Interviewer: The target is a cadherin domain of protocadherin gamma-A9: AQRIYRVKVLENVPPGTWLLTATASDLDEGINGKVAYKFWKINEKQSLLFQLNENTGEISTAKSLDYEECSFYEMEIQAEDGGGLKGWTKVLISVEDVNDNRPEV

The starting nanobody, numbered sequentially like the target, is: QVQLQESGGGLVQAGGSLRLSCTTSGFTSSDGEISWFRQAPGEEREFVGRISKSDGITRYADSVKGRFTISRDNAKNTFYLQMNSLKTEDTAVYYCAAQDEFNAYPYWGQGTQVTVSS

Predicted complex (target, then binder):
Amino acid sequence: AQRIYRVKVLENVPPGTWLLTATASDLDEGINGKVAYKFWKINEKQSLLFQLNENTGEISTAKSLDYEECSFYEMEIQAEDGGGLKGWTKVLISVEDVNDNRPEV
Amino acid sequence: QVQLQESGGGLVQAGGSLRLSCTTSGFTSSDGEISWFRQAPGEEREFVGRISKSDGITRYADSVKGRFTISRDNAKNTFYLQMNSLKTEDTAVYYCAAQDEFNAYPYWGQGTQVTVSS
């Protein structure tokens, strides 16, 4: 079954802020060895705001986020091992407004 | 409560070295990331580098690659930023930040000043 990552983040966190790291076991237990990660479903706007390390599965911000522009992002990532076995997961990112001084933690 | 305390900042001449420490508390056995950011006057906070708590893999901003190294001492709950070949543009307040794996809200330390003189 597809695993879903859910992350909350404040708008205006600095570019380079870590959001999550996908692991191959979370996508498919059978995936082994060196794994490559890539965005599978992501639109052009999202691709400017987020970055994915193909070797580690790390997703981080590439630019500051703006709650007023968009408060929710959905994307899919794929992991593939050296034998061609693939797994997928969905990532949901909720952006919280800086004008609320209380982060939801 | 999660707490972070940076230390080791100071004045150093260009070409010199300095090691910063980030002592963490309230993080027991949790997975997550420890990051270093810096902020020069009038600038936004800038990513410097990060270490994964689970596997120790590090990543660095292009501006510091080959000069800065992040390491850790798990027995002391302390993470280090070794800064070599320092340049005047490295002058900034350096912050460590911690994030656990379920929530990407960073916990920030208070910062430590690094000043690189020519």
């Amino acid at each position: 079954a597809q695993r879903i990552y859910r992350v909350k983040v404040l708008e205006n966190v600095p570019p380079g802020t870590w959001l999550l790291t996908a692991t191959a076991s979370d996508l498919d237990e059978g995936i082994n060895g060196k794994v490559a990660y890539k965005f599978w479903k992501i639109n052009e706007k999202q691709s400017l705001l987020f970055q994915l390390n193909e070797n580690t599965g790390e997703i981080s911000t590439a630019k500051s986020l703006d709650y007023e522009e968009c408060s929710f992002y959905e994307m899919e990532i794929q992991a593939e091992d050296g034998g061609g076995l693939k797994g997928w997961t969905k990532v949901l990112i909720s952006v919280e407004d800086v004008n609320d001084n209380r982060p939801e933690v | 409560q999660v707490q972070l305390q940076e230390s080791g900042g100071g004045l150093v001449q260009a070409g010199g070295s300095l090691r910063l420490s980030c002592t963490t508390s309230g993080f027991t056995s949790s997975d997550g990331e420890i990051s270093w950011f810096r902020q020069a006057p009038g600038e936004e906070r800038e990513f410097v580098g990060r270490i994964s708590k689970s596997d120790g893999i590090t990543r660095y901003a292009d501006s510091v690659k080959g000069r800065f190294t992040i390491s850790r001492d798990n027995a002391k709950n302390t993470f280090y930023l070794q800064m070599n070949s320092l340049k005047t543009e490295d002058t900034a307040v350096y912050y460590c930040a911690a994030q656990d794996e379920f929530n990407a809200y960073p916990y920030w330390g208070q910062g430590t000043q690094v000043t690189v003189s020519s």

Designer: Every structure and binding outcome here is a computer prediction, not a measurement.

Interviewer: What does E33G in the binder's CDR1 do?

Designer: It is predicted to bind far worse. E33 rests against the target's W18, and with glycine there is no reliable placement for the binder. Losing that packing probably outweighs any relief from removing a negative charge near the target's E58.

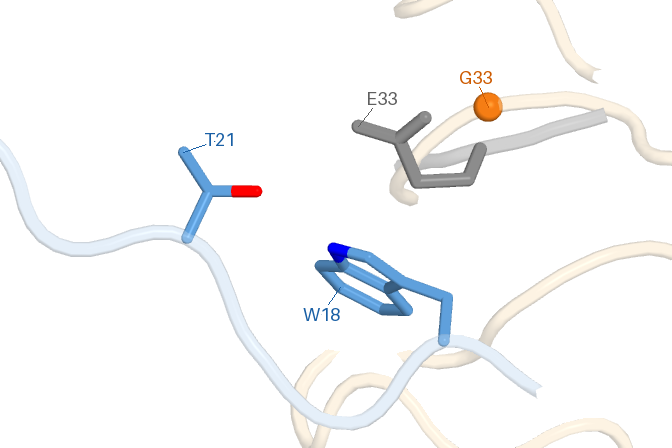
E33G is overlaid on the earlier pose near target W18 and T21, with the old side chain gray, the new one orange and target residues blue. These views use one predicted model apiece and draw its polar contacts as dashes; a bond that most other predictions lack is treated as absent in the text.

Interviewer: And Y105E, in CDR3?

Designer: That ranks far worse than the start. The tyrosine lies across target strand residues K8, V9, L10 and E96, hydrogen bonding to E96. Glutamate leaves the binding mode uncertain, plausibly because it removes the ring and brings like charges together.

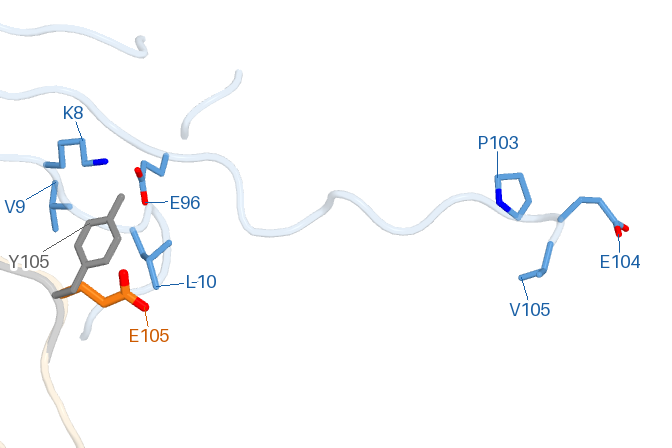
Y105E is shown with target residues including K8, V9, L10 and E96.

Interviewer: How does R50I in CDR2 fare?

Designer: It is predicted to be severely damaging. R50 hydrogen bonds to the target's G16 backbone, leans on its W18 and forms a salt bridge with its E58. Isoleucine can make neither polar interaction, which may explain why no convincing complex emerges.

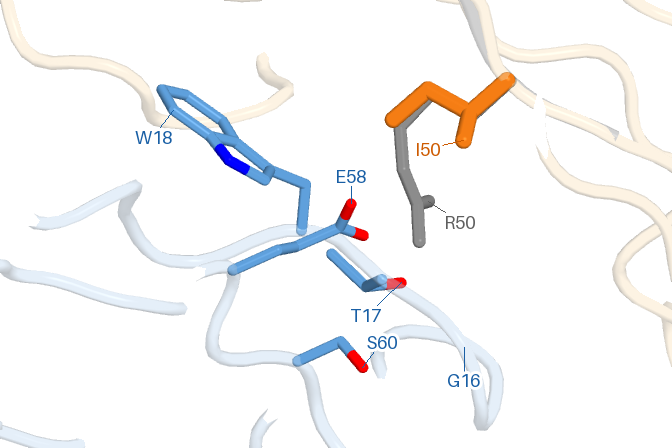
R50I is overlaid on the earlier pose near target G16, W18 and E58.

Interviewer: What about R59Y, also in CDR2?

Designer: It ranks about the same, so the start remains the current lead. A salt bridge to the target's E58 gives way to glancing contact with its N53 and E58, suggesting this bridge is dispensable.

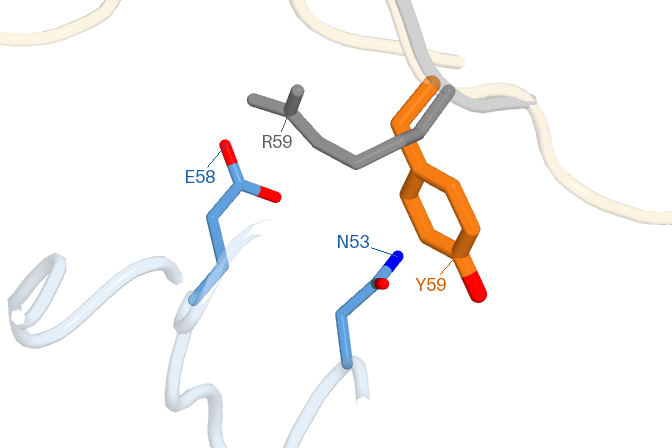
R59Y is shown with target N53 and E58.

Interviewer: And Q99Y in CDR3?

Designer: This candidate is a much poorer predicted binder. Q99 sits against the target's W18 and hydrogen bonds to its backbone. Tyrosine gives no dependable pose, and is perhaps too bulky to keep that bond.

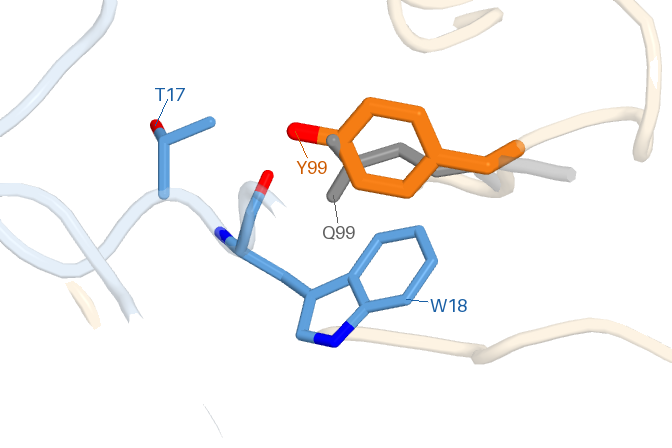
Q99Y is overlaid on the earlier pose beside target T17 and W18.

Interviewer: What happens with D100K, next along the loop?

Designer: It is predicted to bind better and becomes the current lead. Either side chain only grazes the target's W18, but the neighbours shift. Binder E101 gains packing against target L20 and a hydrogen bond to the target's T21 backbone. Binder F102 gains target Y5, while binder A104 loses target L19. Removing the aspartate may let the loop settle differently.

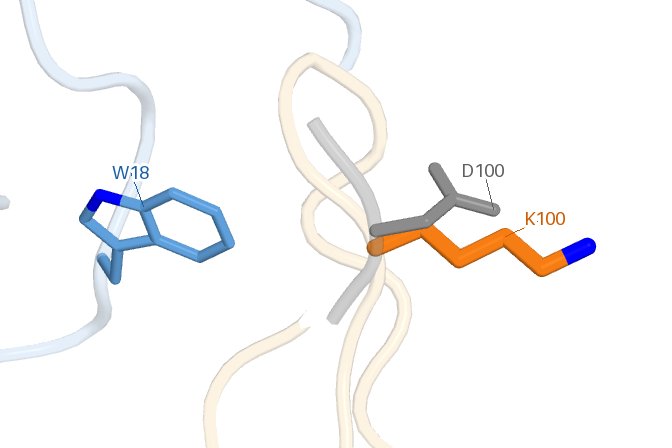
D100K is shown with target W18.

Interviewer: With K100 carried forward, what does Y105L do?

Designer: It ranks far worse, with no trustworthy pose. Leucine is hydrophobic, but apparently cannot replace a broad aromatic ring over the target's K8, V9, L10 and E96.

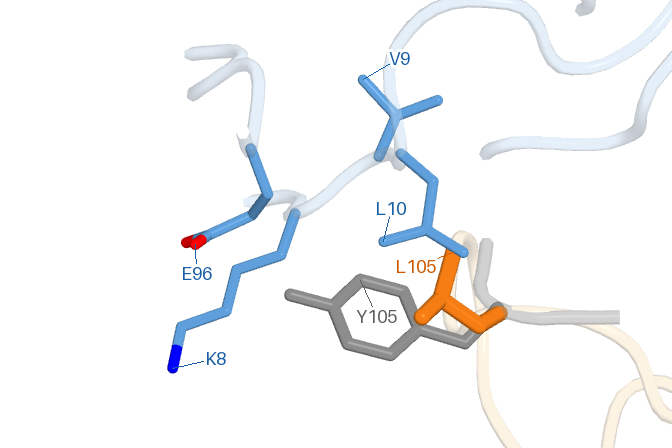
Y105L is overlaid on the earlier pose near target K8, V9, L10 and E96.

Interviewer: And A104W beside it?

Designer: That change is predicted to be highly damaging. A104 touches the target's V9 and pairs with its K8 and L10 through backbone hydrogen bonds, as neighbouring strands do. Such a close approach probably leaves no room for tryptophan, and the binder's position becomes uncertain.

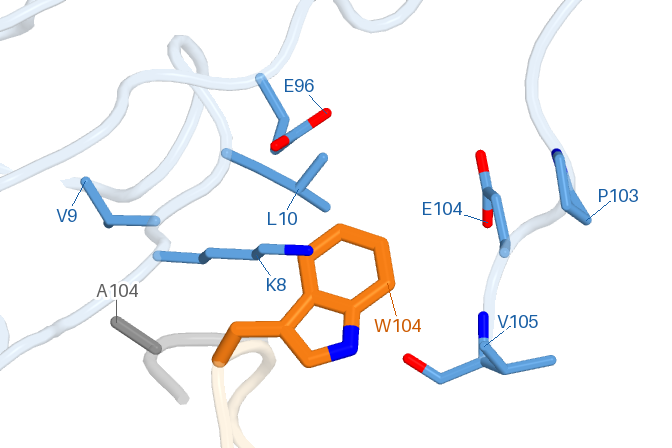
A104W is shown with target residues including K8, V9 and L10.

Interviewer: How about E101Y in the same loop?

Designer: It is predicted to bind worse. Tyrosine keeps the contacts with target W18 and T21 but loses L20. Binder F102 also loses target L20, along with its backbone bonds to target K8 and L19. A new hydrogen bond from binder E44 to target S64 and renewed packing of binder A104 against target L19 seem not to compensate.

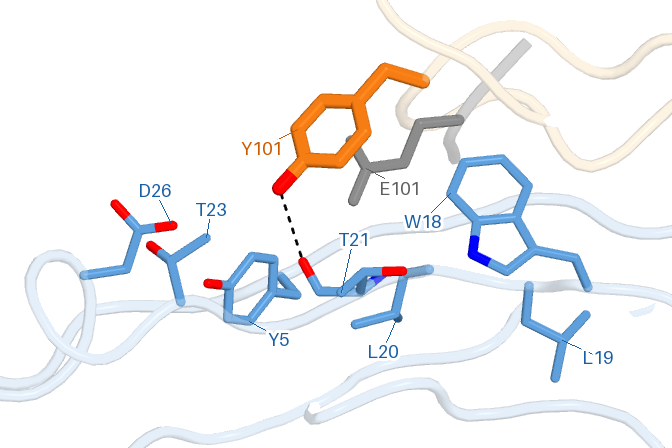
E101Y is shown with target residues including W18, L19, L20 and T21.

Interviewer: What does Y105F do?

Designer: It is predicted to be advantageous, and joins K100 in the current lead. Phenylalanine covers the same target residues, K8, V9, L10 and E96. Set beside glutamate and leucine, it suggests that the ring matters and the hydroxyl is unnecessary, though the contacts don't explain the gain.

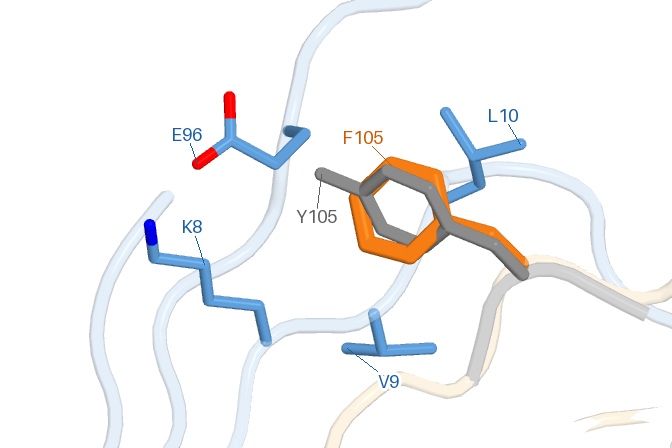
Y105F is shown with target K8, V9, L10 and E96.

Interviewer: And A104D on that new lead?

Designer: It ranks far worse, and the complex cannot be modelled with confidence. Aspartate is much smaller than tryptophan, but still adds bulk, and a charge, where alanine fits against the target's V9. That likely disrupts the backbone pairing with target K8 and L10.

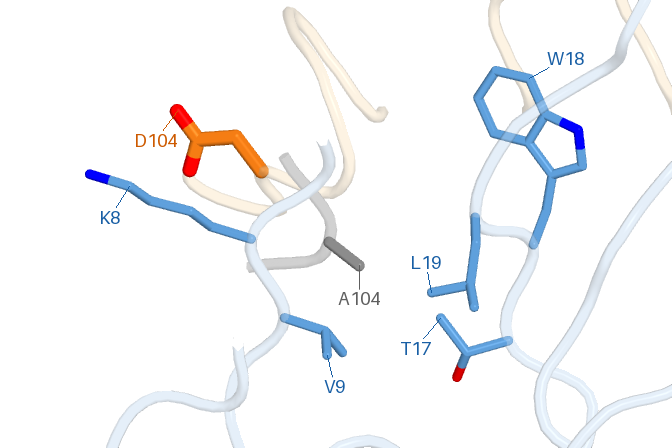
A104D is shown with target K8, V9, T17, W18 and L19.

Interviewer: What about F102Y in CDR3?

Designer: It is predicted to be tolerated, with no real gain, so F102 stays. Both rings lie against the target's Y5, V7 and L20, and the backbone bonds to its K8 and L19 persist.

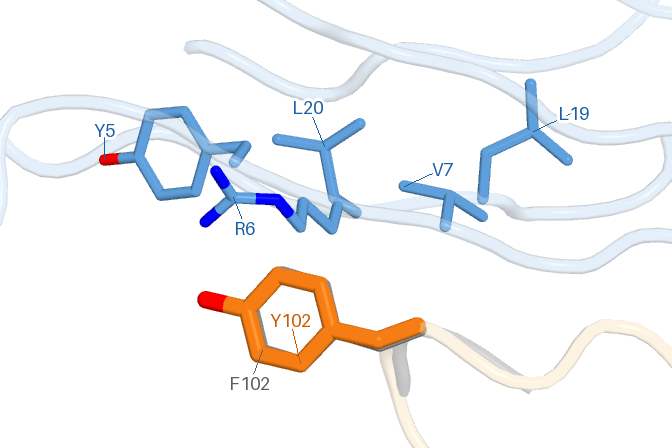
F102Y is shown with target residues including Y5, V7 and L20.

Interviewer: And K100W?

Designer: It ranks level with the current lead, which keeps lysine. Tryptophan likewise only brushes the target's W18. That such different residues do equally well suggests the earlier gain comes from losing aspartate rather than adding a positive charge.

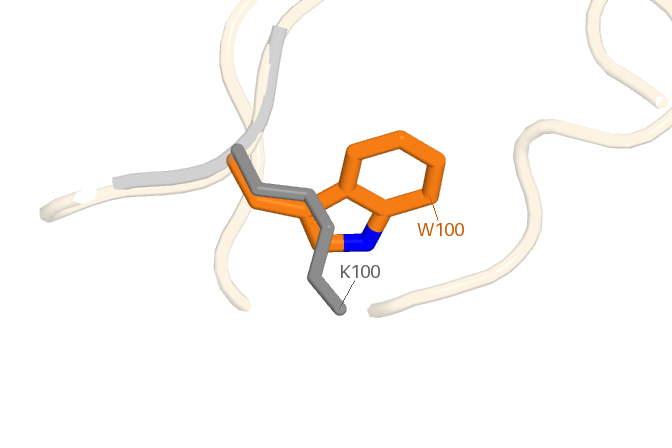
K100W is shown with no target residue near enough to draw.

Interviewer: How does E101Q compare?

Designer: Predicted binding is essentially unchanged, and E101 stays. Glutamine preserves the packing against target W18 and L20 and the bond to the target's T21 backbone. Given the tyrosine result, shape appears to matter more than charge here.

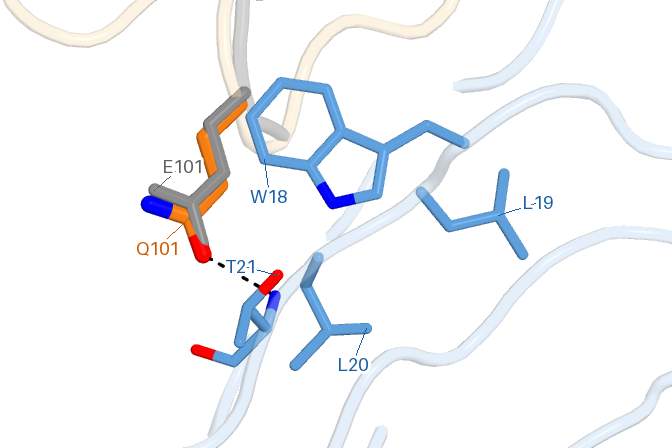
E101Q is shown with target W18, L19, L20 and T21.

Interviewer: What happens with F102G?

Designer: This candidate is a poorer predicted binder. The ring's packing and the residue's backbone bonds disappear, leaving faint contact with target R6, V7 and K8. Binder E101 loses target L20 and T21, and binder A104 loses its bond to target L10 while gaining contact with L19. The ring seems to anchor the surrounding loop.

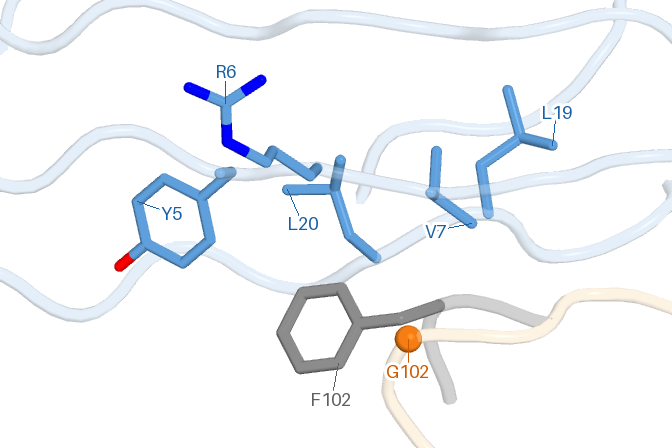
F102G is shown with target Y5, R6, V7, L19 and L20.

Interviewer: And G32R, back in CDR1?

Designer: It is predicted to bind far worse, with no well-defined pose. G32 hardly meets the target's W18, so lost contacts don't explain this. The loop may need glycine's small size or backbone flexibility.

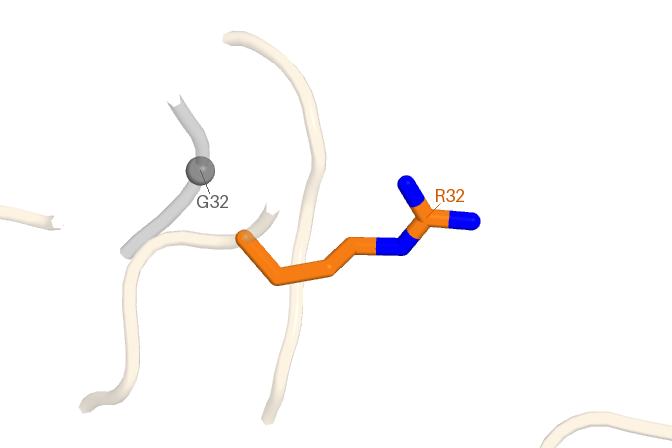
G32R is overlaid on the earlier pose, with no target residue near enough to draw.

Interviewer: What does N103R in CDR3 do?

Designer: It ranks worse. Asparagine only skims the target's K8, whereas arginine puts a positive charge close to that lysine, so repulsion is the likely cause.

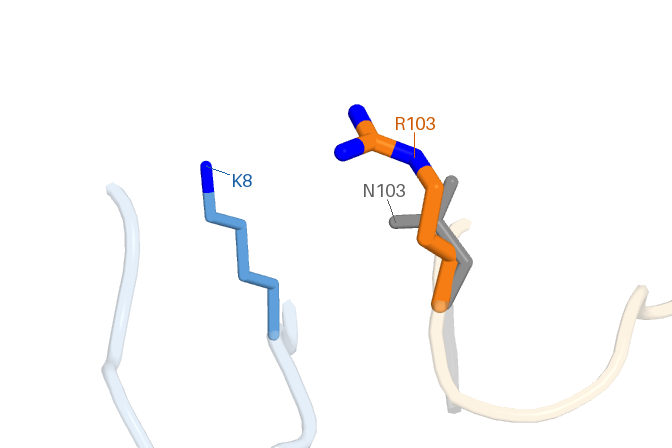
N103R is shown with target K8.

Interviewer: And S52F in CDR2?

Designer: It is a better predicted binder and becomes the current lead. Serine makes no consistent contact, while phenylalanine reaches the target's W18 and E58. Binder R50 loses its salt bridge to target E58, and binder Q99 its packing against target W18, but the new ring appears to more than repay both.

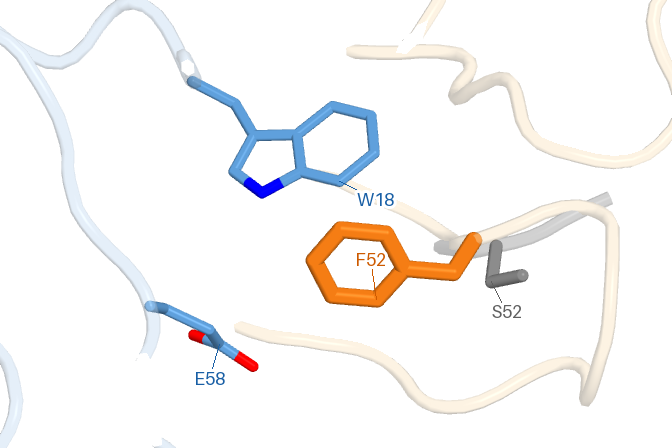
S52F is shown with target W18 and E58.

Interviewer: Which candidate ranks best overall?

Designer: The one carrying S52F, D100K and Y105F. Its modelled interface is confident, and it is predicted to bind far better than the start. Its sequence is: QVQLQESGGGLVQAGGSLRLSCTTSGFTSSDGEISWFRQAPGEEREFVGRIFKSDGITRYADSVKGRFTISRDNAKNTFYLQMNSLKTEDTAVYYCAAQKEFNAFPYWGQGTQVTVSS

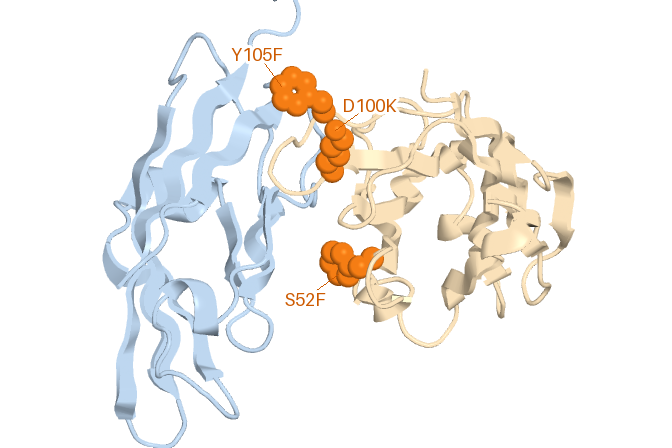
The final complex is shown with the target pale blue, the binder pale orange and side chains that differ from the start as orange spheres.

Interviewer: So what does this target want from a binder?

Designer: The predictions favor a CDR3 whose backbone pairs with the target's strands at K8, L10 and L19. In that loop of the binder, they favor an aromatic ring at 102, a small alanine at 104 and phenylalanine at 105. Glutamate or glutamine suits 101, and either lysine or tryptophan is preferred to aspartate at 100.

They also favor surrounding the target's W18 with binder E33, R50, F52 and Q99, with R50 and Q99 hydrogen bonding to that target loop's backbone. Binder framework residues F37, R45 and W108 cover the target's P14, though no candidate tests them.

The changes to avoid in the binder are bulk or charge at 104, arginine at 32 or 103, tyrosine at 99 or 101, and loss of the rings at 102 and 105 or the contacts of E33 and R50. Overall, the predictions favor close fit, aromatic packing and backbone hydrogen bonds over any single salt bridge to the target's E58.